The target is the virulence transcriptional regulatory protein PhoP from Salmonella typhi.

Target sequence: MMRVLVVEDNALLRHHLKVQLQDSGHQVDAAEDAREADYYLNEHLPDIAIVDLGLPDEDGLSLIRRWRSSDVSLPVLVLTAREGWQDKVEVLSSGADDYVTKPFHIEEVMARMQALMRRNSGLASQVINISPFQVDLSRRELSVNEEVIKLTAFEYTIMETLIRNNGKVVSKDSLMLQLYPDAELRESHTIDVLMGRLRKKIQAQYPHDVITTVRGQGYLFELR

Starting minibinder: STREFIRLIRAEIRKTKDPEDARTLRRLLRQYQRALAAGDTARAQELLDEIYMYYIAVEEARR

All structures and binding outcomes here come from computation, and none was measured.

## Trial 1

L48Y+I56M+E59H ranked about level with the start, which remained the running best. Binder I56 had rested against target L13, K102, P103 and F104, while binder L48 and E59 made little or no contact. The variant could not be placed reliably, leaving the tie unexplained.

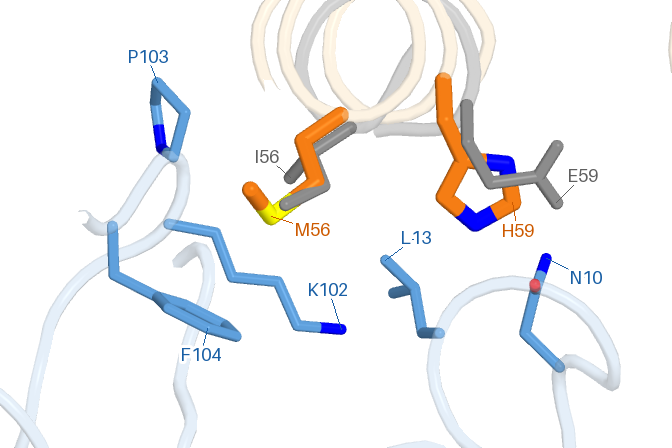
I56M+E59H beside target N10, L13, K102, P103 and F104, with old side chains gray, new ones orange and target residues blue. In every panel, a dashed line is a polar contact in that particular model; the text counts only contacts that most of the models share.

## Trial 2

M53I made no real difference to the ranking and was not kept. Isoleucine covered target P103, F104 and H105 as methionine had, suggesting that this loop accepts either hydrophobic shape.

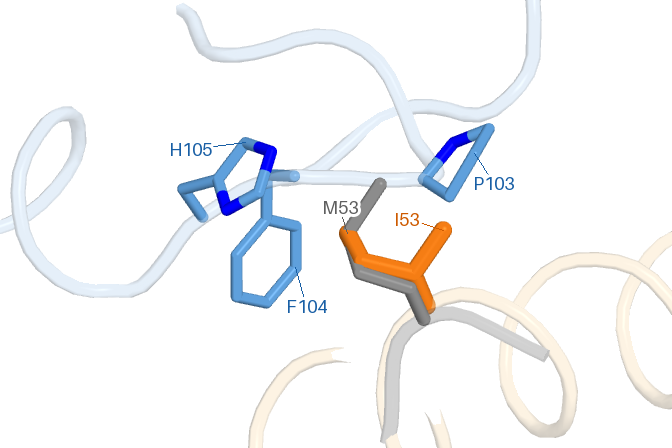
M53I beside target P103, F104 and H105.

## Trial 3

F5S+L8T+E60D scored below the start. Binder F5 and L8 had covered target L12, and binder E60 had formed a salt bridge with target K102. The new pose was uncertain, but shorter side chains plausibly weakened both patches.

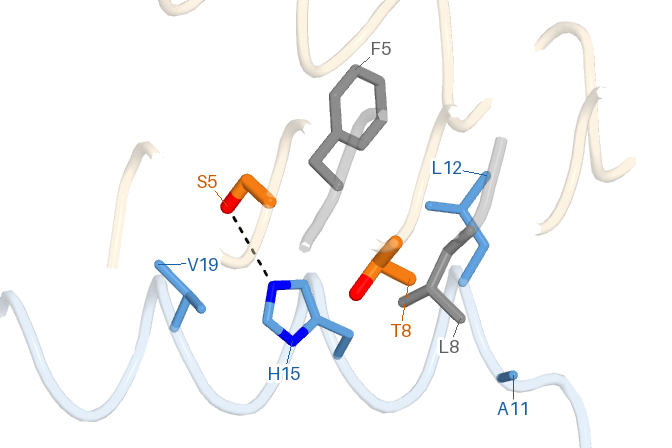
F5S+L8T with target A11, L12, H15 and V19.

## Trial 4

The calculation disfavored I9L+Y52E+I56M. Binder Y52 had lain against target L12 and H16, so a carboxylate there may sit poorly beside the leucine. With three changes and no dependable pose, the cause stayed open.

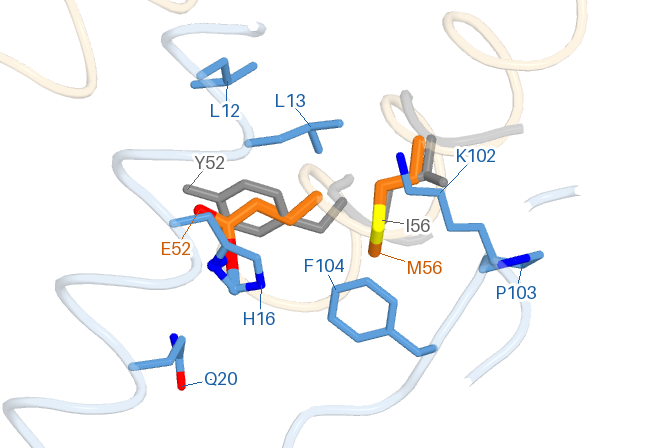
Y52E+I56M with target L12, L13, H16, P103 and F104.

## Trial 5

E4Q+L8Q was predicted to diminish binding. Both original residues had touched target H15, and the leucine also met target L12. Trading that hydrophobic contact for an amide may have hurt, though the variant's placement was doubtful.

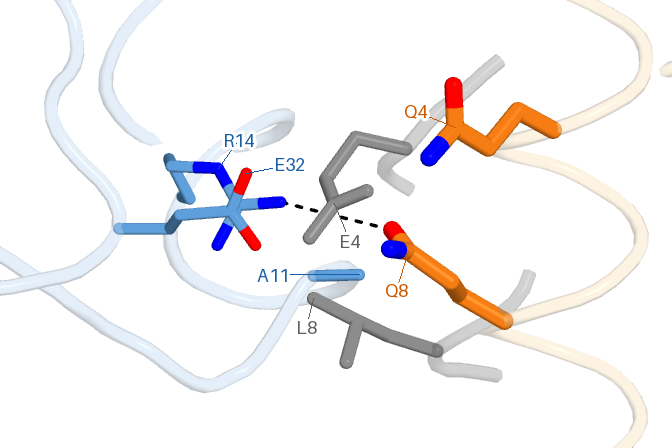
E4Q+L8Q near target A11, R14 and E32, with the old binder overlaid on the new pose.

## Trial 6

Y52T alone ranked lower than the start. No reliable pose emerged, but the short, branched threonine probably could not span target L12 and H16 as tyrosine had.

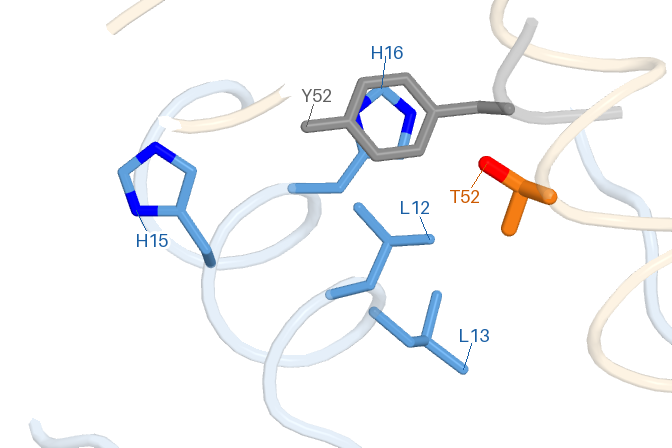
Y52T beside target L12, L13, H15 and H16.

## Trial 7

S1H left the ranking essentially unchanged and was set aside. Binder S1 had only grazed target H15 and V19, so little seemed to depend on it. Where the histidine sat was uncertain.

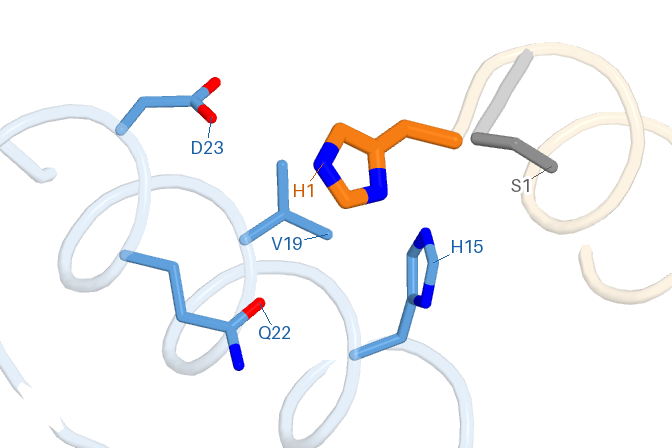
S1H with target H15, V19, Q22 and D23.

## Trial 8

E60W+R63L was predicted to destabilize the complex. It removed two salt bridges, from binder E60 to target K102 and from binder R63 to target D9. Hydrophobic replacements presumably suited this charged patch badly, although their contacts could not be established.

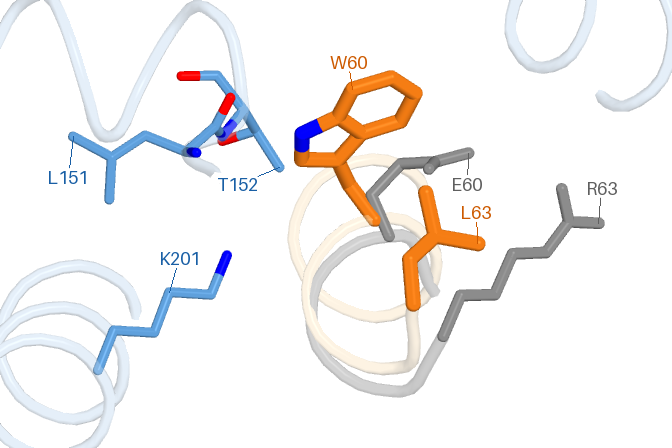
E60W+R63L near target L151, T152 and K201, with the old binder overlaid on the new pose.

## Trial 9

S1N+F5H+Y55S fell below the start. Binder F5 and Y55 had both pressed on target L12, and the tyrosine also hydrogen-bonded to target N10. Losing two large rings likely uncovered the leucine, but the pose was too uncertain to tell.

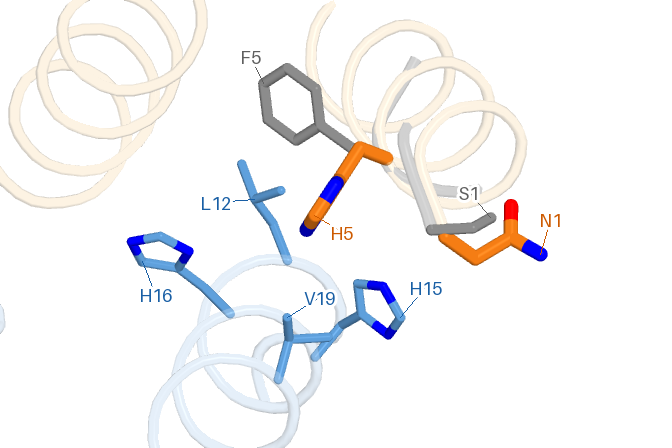
S1N+F5H with target L12, H15, H16 and V19.

## Trial 10

Y55W+I56M ranked far higher and became the running best. Binder W55 gave up tyrosine's hydrogen bond to target N10, but still lay against target N10 and L12 and now reached L13. Binder E12 gained its own hydrogen bond to that asparagine.

Binder M56 retained target P103 and F104 while losing L13 and K102. The larger indole may have filled the space by the two leucines better, though neither change was tested alone.

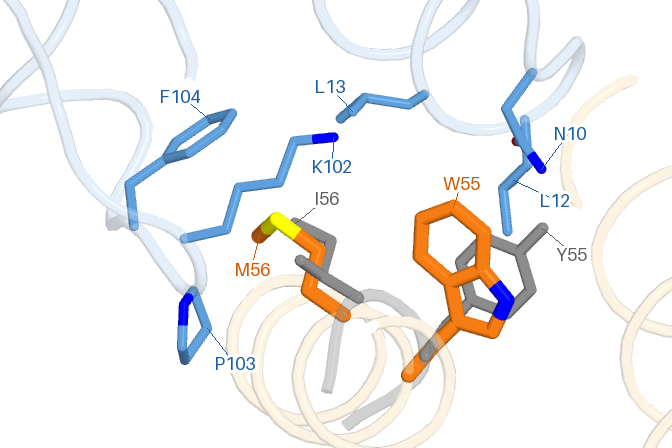
Y55W+I56M with target N10, L12, L13, K102, P103 and F104.

## Trial 11

L8Y+M56R scored far below the new running best. Binder L8 had nestled against target A11, L12 and H15, and binder M56 against target P103 and F104. Extra bulk at the first site or charge at the nonpolar second could be responsible; there was no trustworthy pose to check.

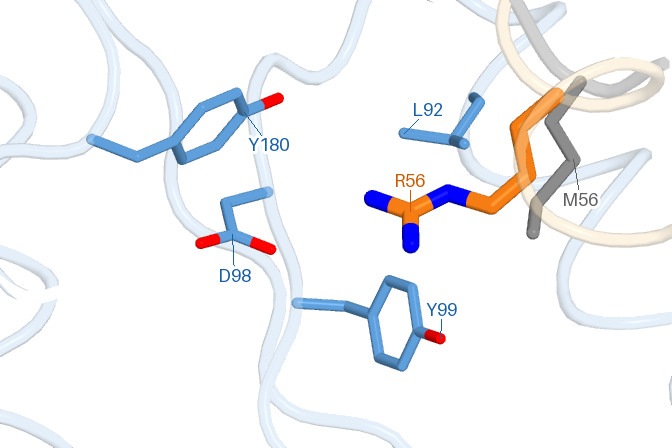
M56R near target L92, D98, Y99 and Y180, with the old binder overlaid on the new pose.

## Trial 12

I9Y ranked slightly lower. Both side chains contacted target L12, so the ring added no new partner, and the contacts did not explain the small drop.

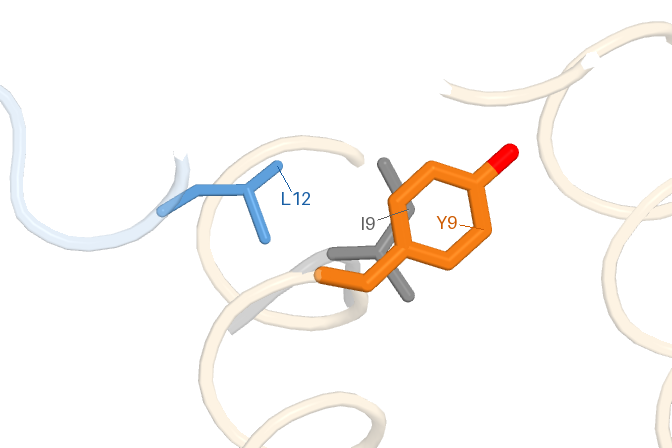
I9Y beside target L12.

## Trial 13

D49E+M53Q was disfavored by the calculation. Binder D49 had sat near the like-charged target E107, whereas glutamate hydrogen-bonded to target H105. Binder Q53 bonded to the backbone of target F104 but lost methionine's packing against P103 and F104. The new hydrogen bonds apparently did not repay the lost nonpolar contact.

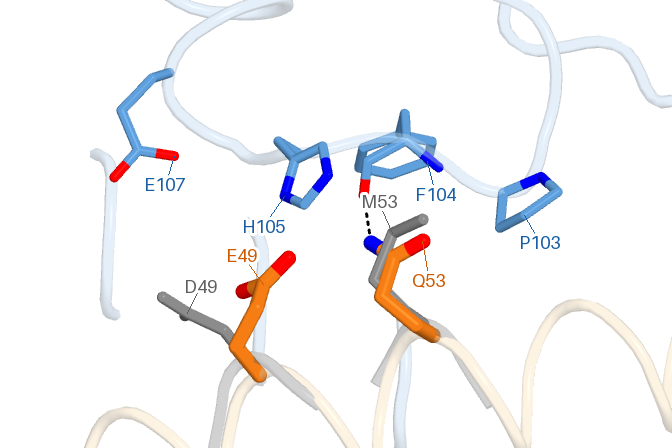
D49E+M53Q with target P103, F104, H105 and E107.

## Trial 14

S1Q+L8H+W55M was predicted to diminish binding sharply. Binder L8 and W55 had together covered target N10 through L13, plus H15. A more polar residue and the loss of the indole plausibly undid that cover, though the new arrangement was unresolved.

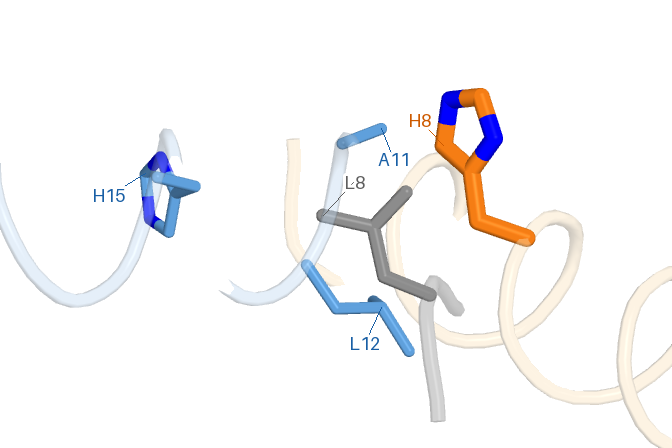
L8H with target A11, L12 and H15.

## Trial 15

I9L+M53Q+W55F scored below the running best. Binder L9 still met target L12, but the glutamine again gave up packing against target P103 and F104, and the phenylalanine fell short of target L13. Binder E60 also lost its salt bridge to target K102. Any of these losses could have contributed.

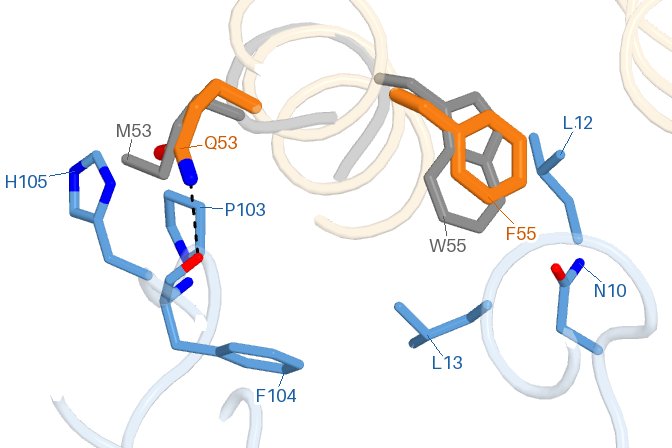
M53Q+W55F with target N10, L12, L13, P103, F104 and H105.

## Trial 16

The calculation strongly disfavored S1Q+M56L+E60Y. Binder Y60 touched target L13 and K102 but could not keep the salt bridge. Binder L56 only brushed target P103 and F104, and binder M53 lost both. This loosening along the loop seemingly outweighed new contacts from binder Q1 to target H15 and binder R63 to target E83.

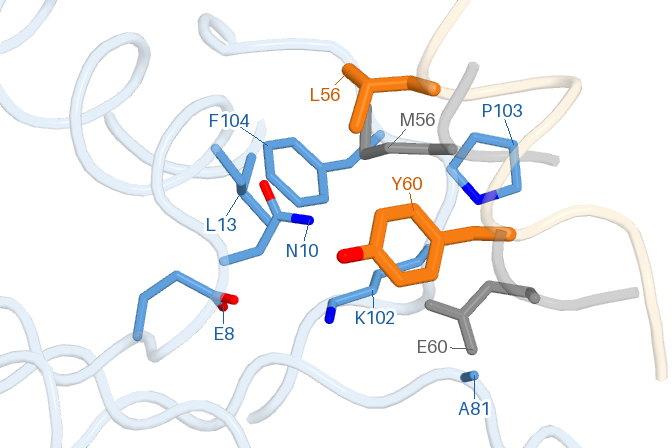
M56L+E60Y with target L13, A81, K102, P103 and F104.

## Trial 17

L48Y+Y52M+E59H was predicted to boost binding greatly and was carried forward. Where leucine had made no consistent contact, binder Y48 leaned on target H16 and hydrogen-bonded to it. Binder M52 preserved the contacts with target L12 and H16, binder H59 skimmed target N10, and binder D49 no longer sat close to target E107.

The added hold on the target histidine is a tempting explanation. However, L48Y and E59H had brought no gain alongside I56M in trial 1, so their value may depend on binder M52 or W55.

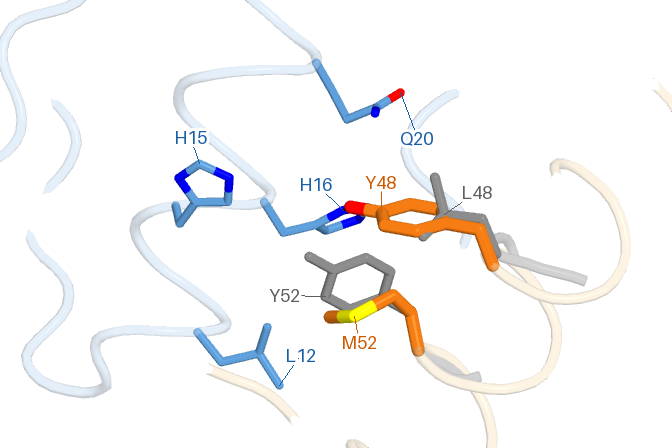
L48Y+Y52M with target L12, H15, H16 and Q20.

## Trial 18

M53N+M56I ranked lower than the updated running best. Isoleucine kept the contacts binder M56 now had with target L13, P103 and F104. Asparagine lost target P103 and hardly reached F104 and H105, making this short, polar replacement the likelier cause.

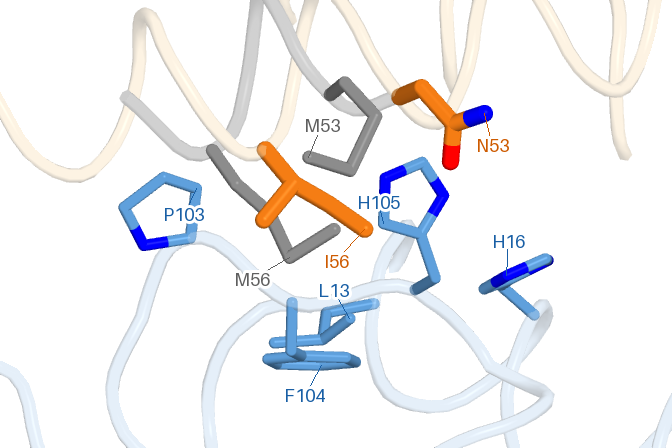
M53N+M56I with target L13, H16, P103, F104 and H105.

## Trial 19

A57P was predicted to stabilize the complex and was kept. Proline settled against target P103, which alanine had scarcely touched. Binder H59 also closed on target N10, and binder R63 gained salt bridges to target E8 and D52. Proline usually disrupts helices, but near the end of helix 3 it may have helped position the last turns.

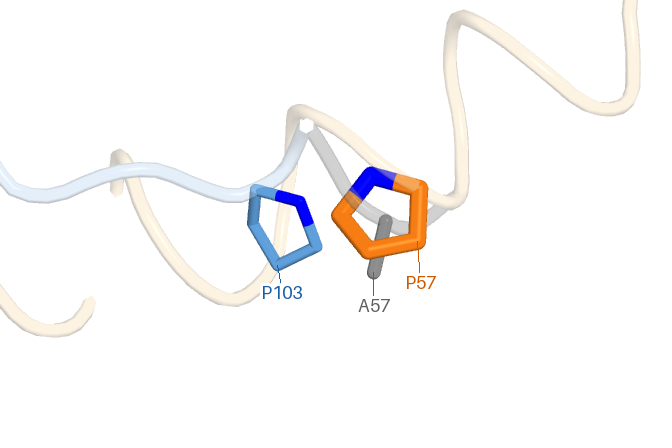
A57P beside target P103.

## The overall best

The trial 19 design was the best overall and ranked far above the start, carrying L48Y+Y52M+Y55W+I56M+A57P+E59H with a confidently predicted interface.

Final sequence: STREFIRLIRAEIRKTKDPEDARTLRRLLRQYQRALAAGDTARAQELYDEIMMYWMPVHEARR

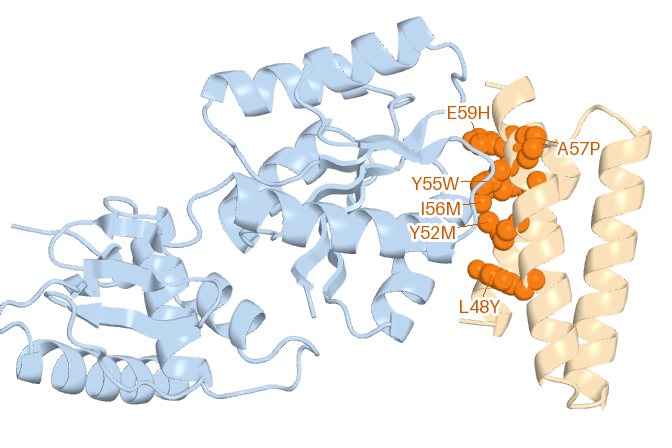
The final complex, with the target pale blue, the binder pale orange and side chains that differ from the start as orange spheres.

## What the predictions favor

The predictions favored hydrophobic cover over target L12 and L13, supplied by binder F5, L8 and I9 on helix 1 and M52, W55 and M56 on helix 3. At its edges, binder Y48 hydrogen-bonded to target H16 and binder E12 to target N10.

Against target P103 and F104, they favored nonpolar binder side chains: methionine or isoleucine at 53, methionine at 56 and proline at 57. The neighboring charged patch called for complementary charges, with binder E60 facing target K102 and binder R63 facing target E8, D9 and D52.

Most changes came in groups, so the warnings are tentative. On the binder, the predictions argued against polar replacements at 5, 8 and 53, threonine or glutamate at 52, smaller side chains at 55, arginine at 56, and giving up the salt bridges at 60 and 63.